Designing a nanobody against arsenate reductase

The target is arsenate reductase from Oceanobacillus iheyensis: MSKKIIYFLCTGNSCRSQMAEGWGKKILGEEWDVYSAGIEAHGLNPNAIKAMREVDIDITNQTSDQIDKDILNKADFVVTLCGDAKDKCPMTPPHVKRDHWGFEDPAKAQGTEEEKWTVFQQVRDKIGDRIKVFAKTGE

The starting nanobody, numbered sequentially along its chain, is: QWQLVESGGGLVQAGGSLRLSCTASGFTFSDADFGWYRQTAGNEREWVAFILIISLEFYADSVKGRFTISRDNAKNTVYLQMNSLKPEDTAVYYCAAASGRRRRYSWGQGTPVTVSS

Predicted structure:
């Protein structure tokens, strides 16, 4: 039996959905094939790489992609991660099961460099915790 | 309030073509995804086509190759070009709009299409 497909979607596929892909592959990888994409492809954010490395997850081989039509059509579950008022959060075709787990964009955090880094770490951890709930409940 | 108004329906012979329009107001058009659905009496609405804000297009198997969805952000309008129409395409056609943060579609009033043999 092939694994189920989960697709994490965000605006730019640079931070939130990349961190979700990293967590998802670690936590869900036995049952799920895990992908991420965005409305735009802004490149993998170096702070997302750094933040995930702190929790022993290497995302350097992940790519920043626009939504792939075939993956979206085949997905067993789609999660949108857009949480900011300015996010352009994509919808799915109605036949695809979906949920929305809105998270703030850590790349847009304000403050000192240390305060911005703290937001990156917090969003990383909130995403990981949510995926752990999904692994346990299927929701 | 999201408002969607369909137009362009009517009576057409099998093999013919129609172009449906859906004009949207009350929200930022370029931030929404749009779809077309159809419904016959006594049945649930059937998905026909969907277009994302990035202009990716999706189609039900029954209409692939015959129908084309498109959007014109400058006119706040979504289109459904229906070619090679069959009697089975007879239905009331509905435009729907949604975004990823809204979990429910907003619907138009529908435009009837009849395809005669």
């Amino acid at each position: 039996m092939s694994k189920k497909i989960i697709y994490f979607l965000c605006t730019g596929n640079s931070c939130r959905s990349q961190m979700a892909e990293g967590w998802g592959k670690k936590i869900l990888g036995e049952e799920w094939d895990v992908y991420s994409a965005g409305i735009e492809a802004h490149g993998l954010n170096p702070n997302a790489i750094k933040a995930m490395r702190e929790v022993d997850i290497d995302i350097t081989n992940q790519t920043s992609d626009q939504i792939d039509k075939d993956i979206l059509n085949k997905a067993d579950f789609v999660v949108t991660l857009c949480g900011d008022a300015k996010d352009k959060c994509p919808m799915t075709p109605p036949h695809v099961k979906r949920d929305h787990w809105g998270f703030e964009d850590p790349a847009k955090a304000q403050g000192t460099e240390e305060e911005k880094w703290t937001v990156f770490q917090q969003v990383r951890d909130k995403i990981g915790d949510r995926i752990k709930v999904f692994a346990k409940t299927g929701e | 309030q999201w408002q969607l108004v369909e137009s362009g329906g009517g009576l057409v012979q099998a093999g013919g073509s129609l172009r449906l329009s859906c004009t949207a107001s009350g929200f930022t058009f370029s931030d929404a995804d749009f779809g077309w659905y159809r419904q016959t009496a006594g049945n649930e609405r059937e998905w026909v086509a969907f277009i994302l804000i990035i202009s990716l297009e999706f189609y039900a198997d029954s209409v692939k190759g015959r129908f084309t969805i498109s959007r014109d952000n400058a006119k706040n309008t979504v289109y459904l070009q229906m070619n090679s129409l069959k009697p089975e395409d007879t239905a009331v056609y509905y435009c729907a709009a949604a975004s990823g943060r809204r979990r429910r579609y907003s619907w138009g009033q529908g435009t009837p299409v009849t395809v005669s043999s």

Every structure and every effect described here is computed rather than measured.

Step 1. What happens when the binder's CDR3 takes S99V, G100M and R101I? Prediction: computed binding goes down. In the starting design, G100 forms a backbone hydrogen bond with target C89, and R101 rests against target A85. The more hydrophobic loop cannot be placed reliably, so its contacts are unknown. The starting design remains the incumbent, the best so far.

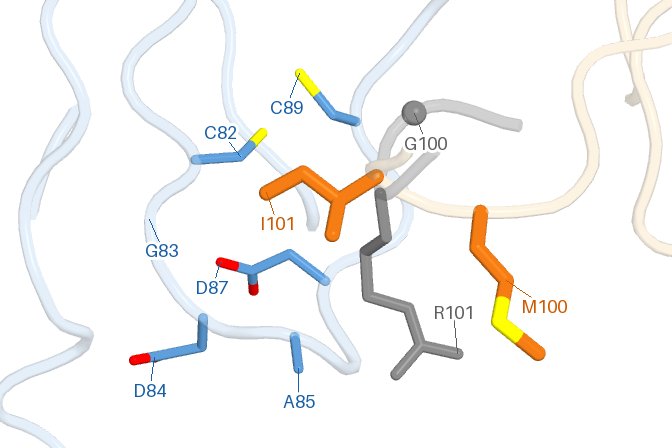
R101I and G100M near target A85 and C89, with old side chains gray, new ones orange and target residues blue. Only one of the repeated predictions is pictured each time, with dashes for its possible hydrogen bonds; only those that persist from model to model count as bonds in the text.

Step 2. How do S99T and Y105W, both in CDR3, fare? Prediction: the modelled interaction gets weaker. Binder Y105 lies against target M91, which S99 only grazes. Tryptophan adds bulk there, but the new complex is too uncertain to show a cause, and the pair is dropped.

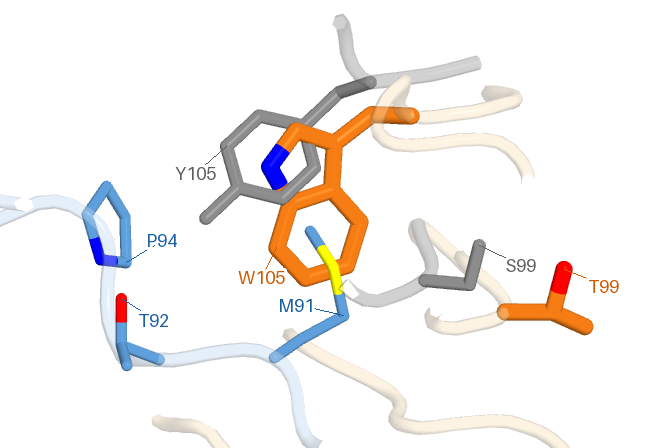
Y105W and S99T beside target M91, T92 and P94.

Step 3. What if S99T comes with I53M in CDR2 instead? Prediction: computed binding goes up, and this becomes the incumbent. Flexible M53 keeps isoleucine's contacts with target I39 and K88, while T99 makes no lasting contact. Binder G100 loses its hydrogen bond, but R103 now bonds to the backbone of target C89, L52 meets target M91, and R101 meets target G83. The gain may come from the loops resettling.

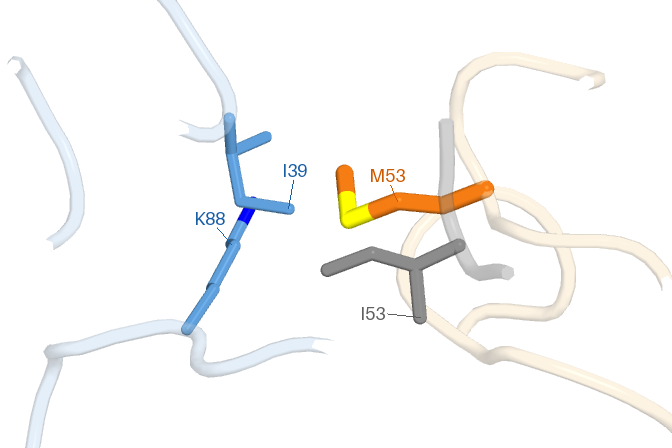
I53M beside target I39 and K88.

Step 4. What do F50I and I54V do in CDR2? Prediction: they are expected to hurt. The binder's F50 ring covers target M91, T92 and P93, and I54 touches target I39 and I67. No dependable arrangement emerges for the variant, though smaller side chains plausibly leave these largely nonpolar patches less well covered.

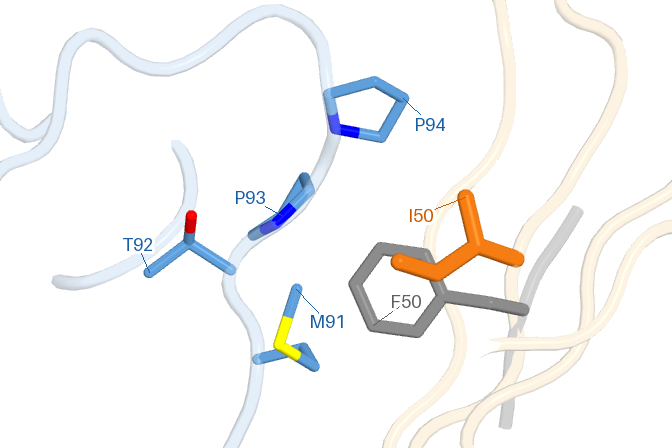
F50I beside target M91, T92, P93 and P94.

Step 5. How does CDR3 respond to G100F and R101S? Prediction: modelled binding is reduced. F100 reaches target D87 and K88, while the short S101 gives up arginine's contact with target G83. The binder shifts, with R102 engaging target C89 and P90 as L52, M53 and I54 each lose a contact. Those CDR2 losses may outweigh the gains.

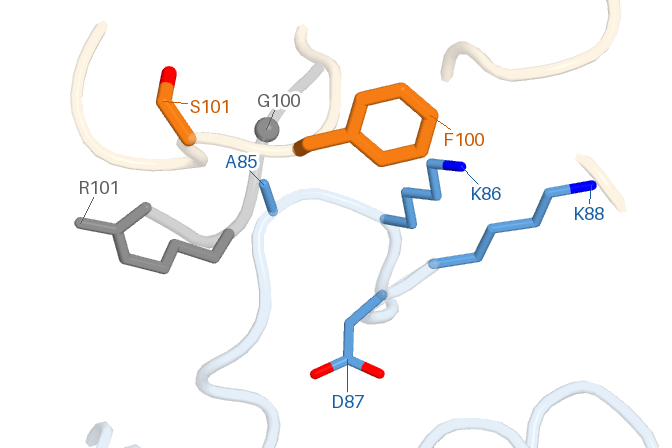
R101S and G100F near target A85, D87 and K88.

Step 6. What about D33S in CDR1 with M53F in CDR2? Prediction: computed binding falls. Binder D33 touches target M91 and hydrogen bonds to its backbone, while M53 lies against target I39 and K88. Serine may be too short to keep that bond, but the structure is uncertain and neither swap is isolated.

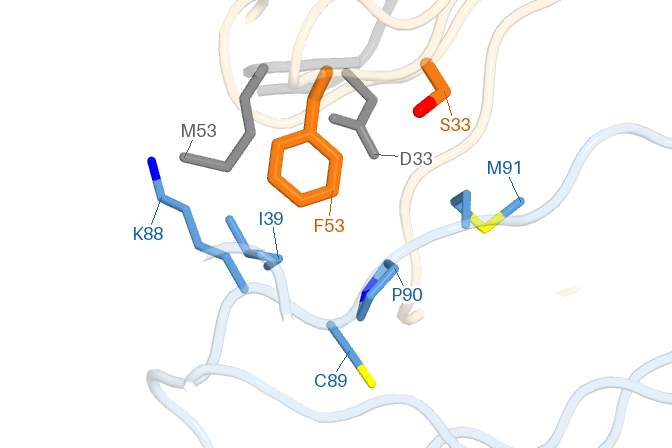
M53F and D33S near target I39, K88 and M91.

Step 7. Where do M53Y and R101H lead? Prediction: to a weaker modelled interaction. Y53 still touches target I39 and K88, and H101 meets target A85 in place of G83. Although framework W47 gains contacts, binder F50 loses target M91 and I54 loses target I67, so poorer hydrophobic packing may be the cost.

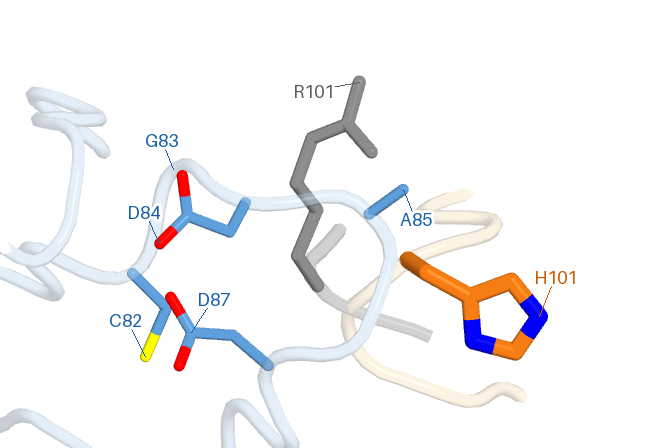
R101H near target G83, D84 and A85.

Step 8. What follows from D31Y in CDR1 and A98L in CDR3? Prediction: computed binding drops sharply. Binder D31 forms a salt bridge with target K88, and the small A98 fits against target M91. Tyrosine removes the charge and leucine may crowd the methionine, though no trustworthy structure confirms either cause.

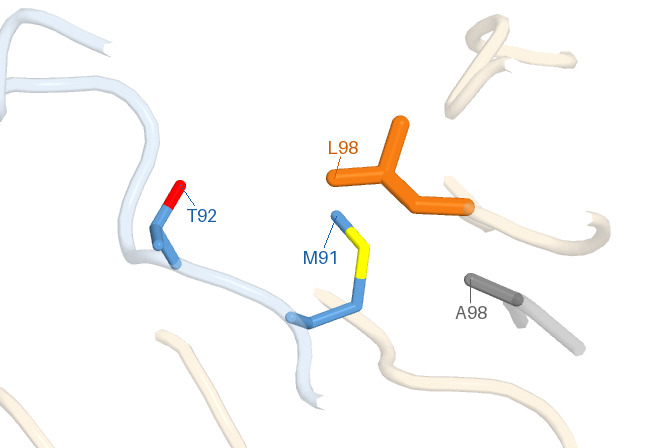
A98L beside target M91 and T92.

Step 9. How do D31V and G100I compare with the incumbent? Prediction: the pair is expected to hurt. Valine cannot form the salt bridge to target K88, and branched isoleucine restricts the backbone where glycine only brushed target D87 and C89. Either could matter, as the variant's placement is unresolved.

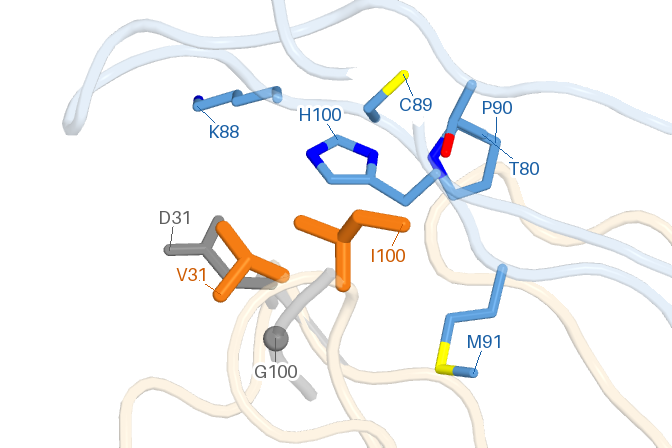
G100I and D31V near target K88, C89 and P90.

Step 10. What is the effect of two aromatics, D33F in CDR1 and A97W in CDR3? Prediction: the modelled interaction gets far weaker. Phenylalanine cannot reproduce D33's hydrogen bond to target M91, which binder A97 hardly reaches. Two large rings may overfill this space, but their positions cannot be trusted.

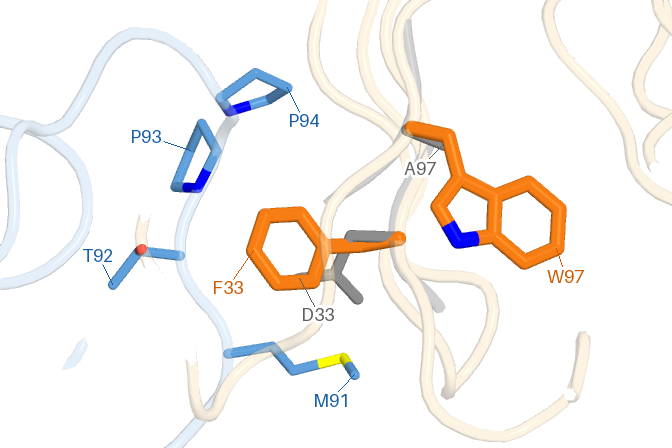
D33F and A97W near target M91, T92, P93 and P94.

Step 11. What comes of F58Y in CDR2 with A98F and R101N in CDR3? Prediction: a large loss of computed binding. In the incumbent, F58 nestles among target K69, L72, N73 and P93, A98 touches target M91, and R101 touches target G83. The variant finds no clear placement. Crowding at binder position 98 would fit step 8 too, but remains a guess.

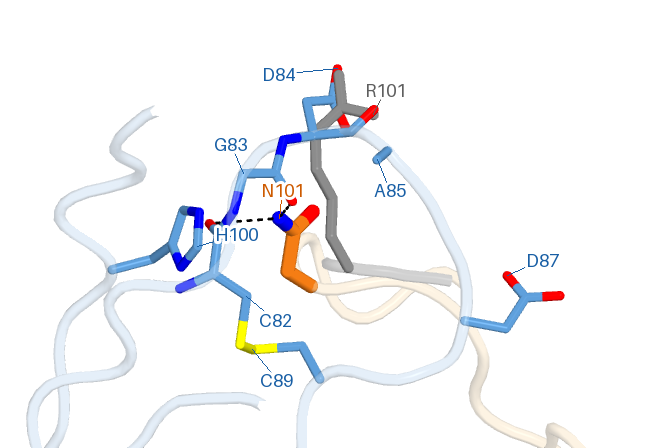
R101N near target G83, D84 and A85.

Step 12. What does reversing two CDR3 charges, with R101E and R103E, do? Prediction: modelled binding is essentially unchanged, and the incumbent stays. Neither glutamate holds on to the target, so R101's contact with target G83 and R103's with target C89 and P90 disappear. Those contacts seem dispensable in this version of the loop.

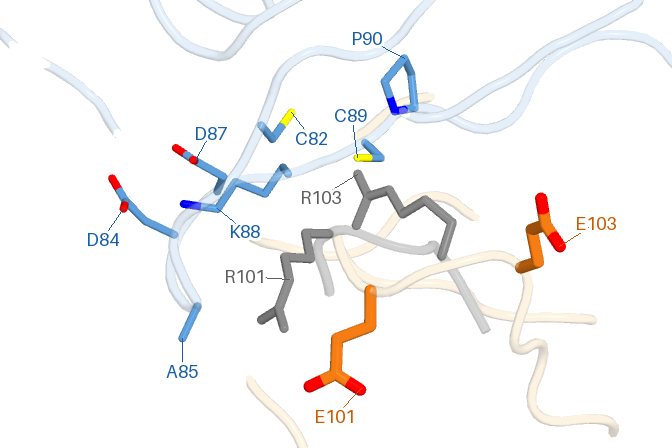
R101E and R103E near target A85, C89 and P90.

Step 13. And R101S together with Y105W? Prediction: computed binding holds about level, so neither is kept. S101 only skims target A85, and W105 loses tyrosine's contact with target M91. Binder R103 trades its hydrogen bond to target C89 for one to target T80 and touches target H100, perhaps compensating.

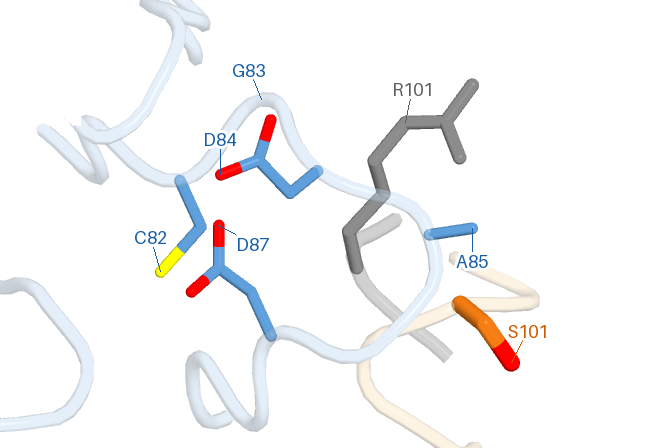
R101S near target G83, D84 and A85.

Step 14. What happens when M53F, G100F and R103E are combined? Prediction: the modelled interaction gets far stronger, giving a new incumbent. F53 keeps target I39 and K88 and adds C89 and P90. Where glycine offered almost nothing, F100 spreads across target C82, D87, K88, C89 and H100. E103 touches target M91 and forms a salt bridge with target R98, while binder R101 now hydrogen bonds to the backbone of target D84, A85 and D87. Each swap appeared earlier without a gain, always alongside the loss of binder D33 or R101, so they may need those residues, each other, or both.

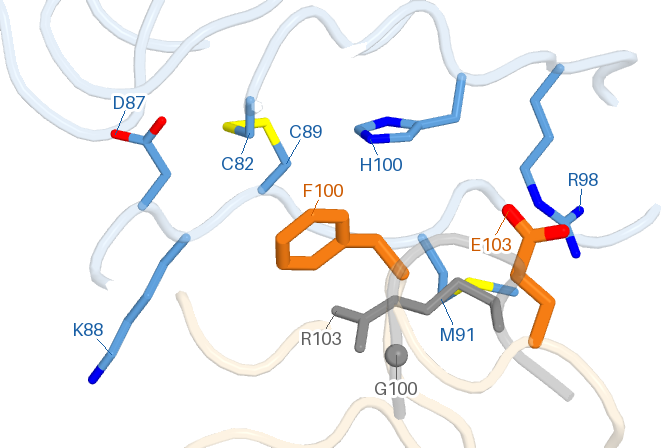
G100F and R103E near target K88, C89, M91, R98 and H100.

Step 15. How do S55G and E57D in CDR2 play out? Prediction: computed binding goes up slightly, and both join the incumbent. Binder position 55 has no steady partner before or after. D57 keeps the backbone hydrogen bond to target K69 and adds a salt bridge with it, suggesting that the shorter acid positions its charge better.

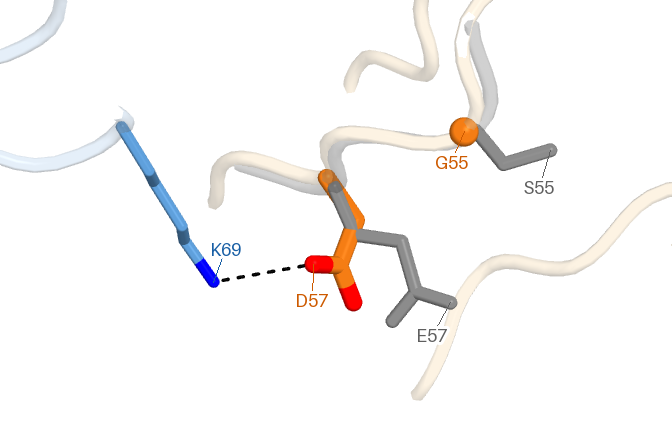
E57D and S55G beside target K69.

Step 16. What about D33I and R101Y? Prediction: modelled binding is greatly reduced. In the incumbent, D33 bonds to the target backbone at M91, and R101 does so at D84, A85 and D87. The new geometry is doubtful, but isoleucine's side chain cannot hydrogen bond and tyrosine lacks arginine's several donors, which probably matters.

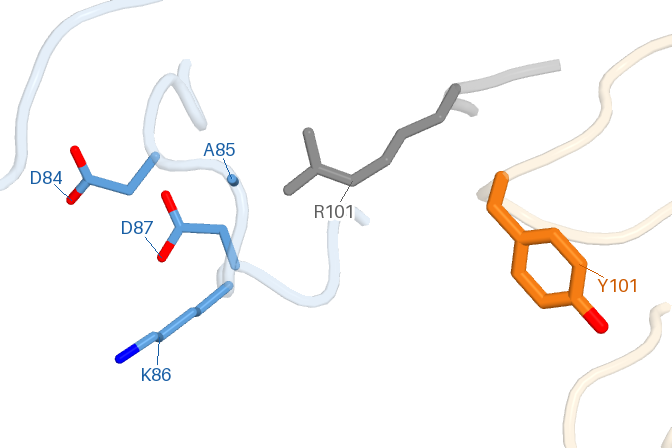
R101Y near target D84, A85 and D87.

Step 17. How does CDR2 take F50W and F53D? Prediction: they are expected to hurt badly. Binder F50 lines target M91 through P94, and F53 covers target I39, K88, C89 and P90. With no credible placement to inspect, one can only infer that tryptophan is too large or that aspartate is costly to bury.

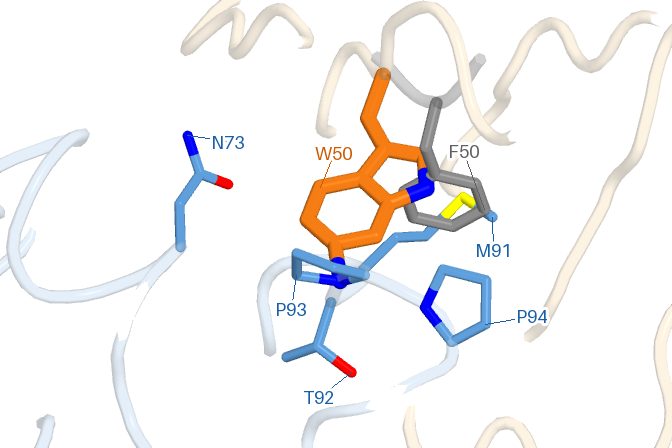
F50W near target N73, M91, P93 and P94.

Step 18. What do R101E and R104P do to CDR3? Prediction: computed binding falls steeply. Glutamate cannot donate arginine's hydrogen bonds and only grazes target A85 and D87, and binder F53 and A98 lose contacts too. R101E was tolerated in step 12, before those bonds existed. Position 104 has no steady contact either way, though proline could distort the loop.

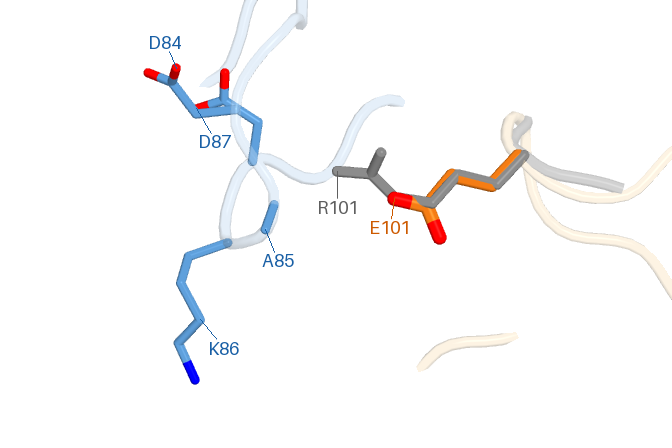
R101E near target D84, A85 and D87.

Step 19. What results from T99S, E103R and Y105R in CDR3? Prediction: the modelled interaction weakens. Position 99 still just brushes target M91, and neither arginine settles on the target. Losing E103's salt bridge to target R98 is a likely cause, and binder D33 and A98 also stop packing against target M91.

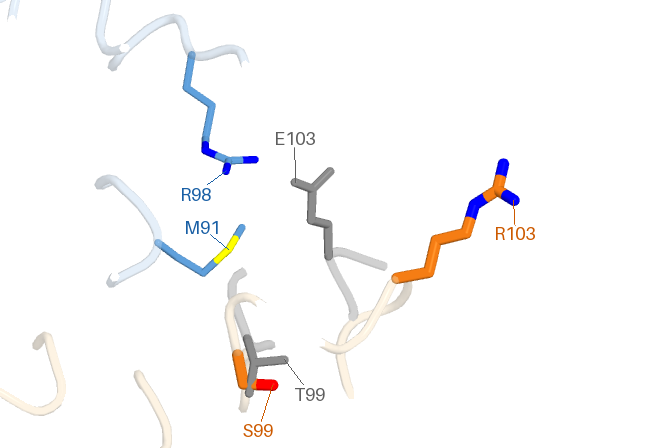
E103R and T99S beside target M91 and R98.

The best design is the incumbent from step 15, predicted to bind far better than the start, with a confidently modelled interface. It carries I53F, S55G, E57D, S99T, G100F and R103E: QWQLVESGGGLVQAGGSLRLSCTASGFTFSDADFGWYRQTAGNEREWVAFILFIGLDFYADSVKGRFTISRDNAKNTVYLQMNSLKPEDTAVYYCAAATFRRERYSWGQGTPVTVSS

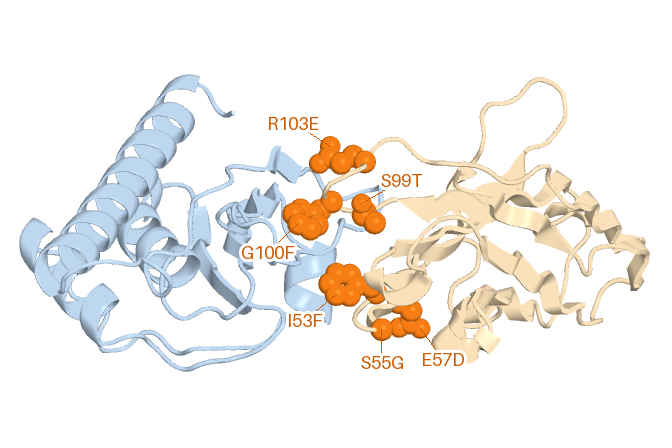
The final complex, with the target pale blue, the binder pale orange and side chains that differ from the start as orange spheres.

The predictions favor a binder that covers the target's K88 to H95 loop with hydrophobic side chains: W47, F50, L52, F53, F58 and F100, with a small A98 against target M91. Binder I54 and L56 extend that cover to target I67. Around this core, they favor acids at binder positions 31, 57 and 103, facing target K88, K69 and R98 respectively, with binder D33 and R101 hydrogen bonding to the target backbone.

They disfavor bulk at binder positions 97 and 98, resizing F50, a charge at 53, losing the acids at 31 and 33, and replacing R101 or E103 once their polar contacts have formed. Because the swaps all came in groups, these preferences are inferences, and a side chain's predicted value can depend on its neighbors.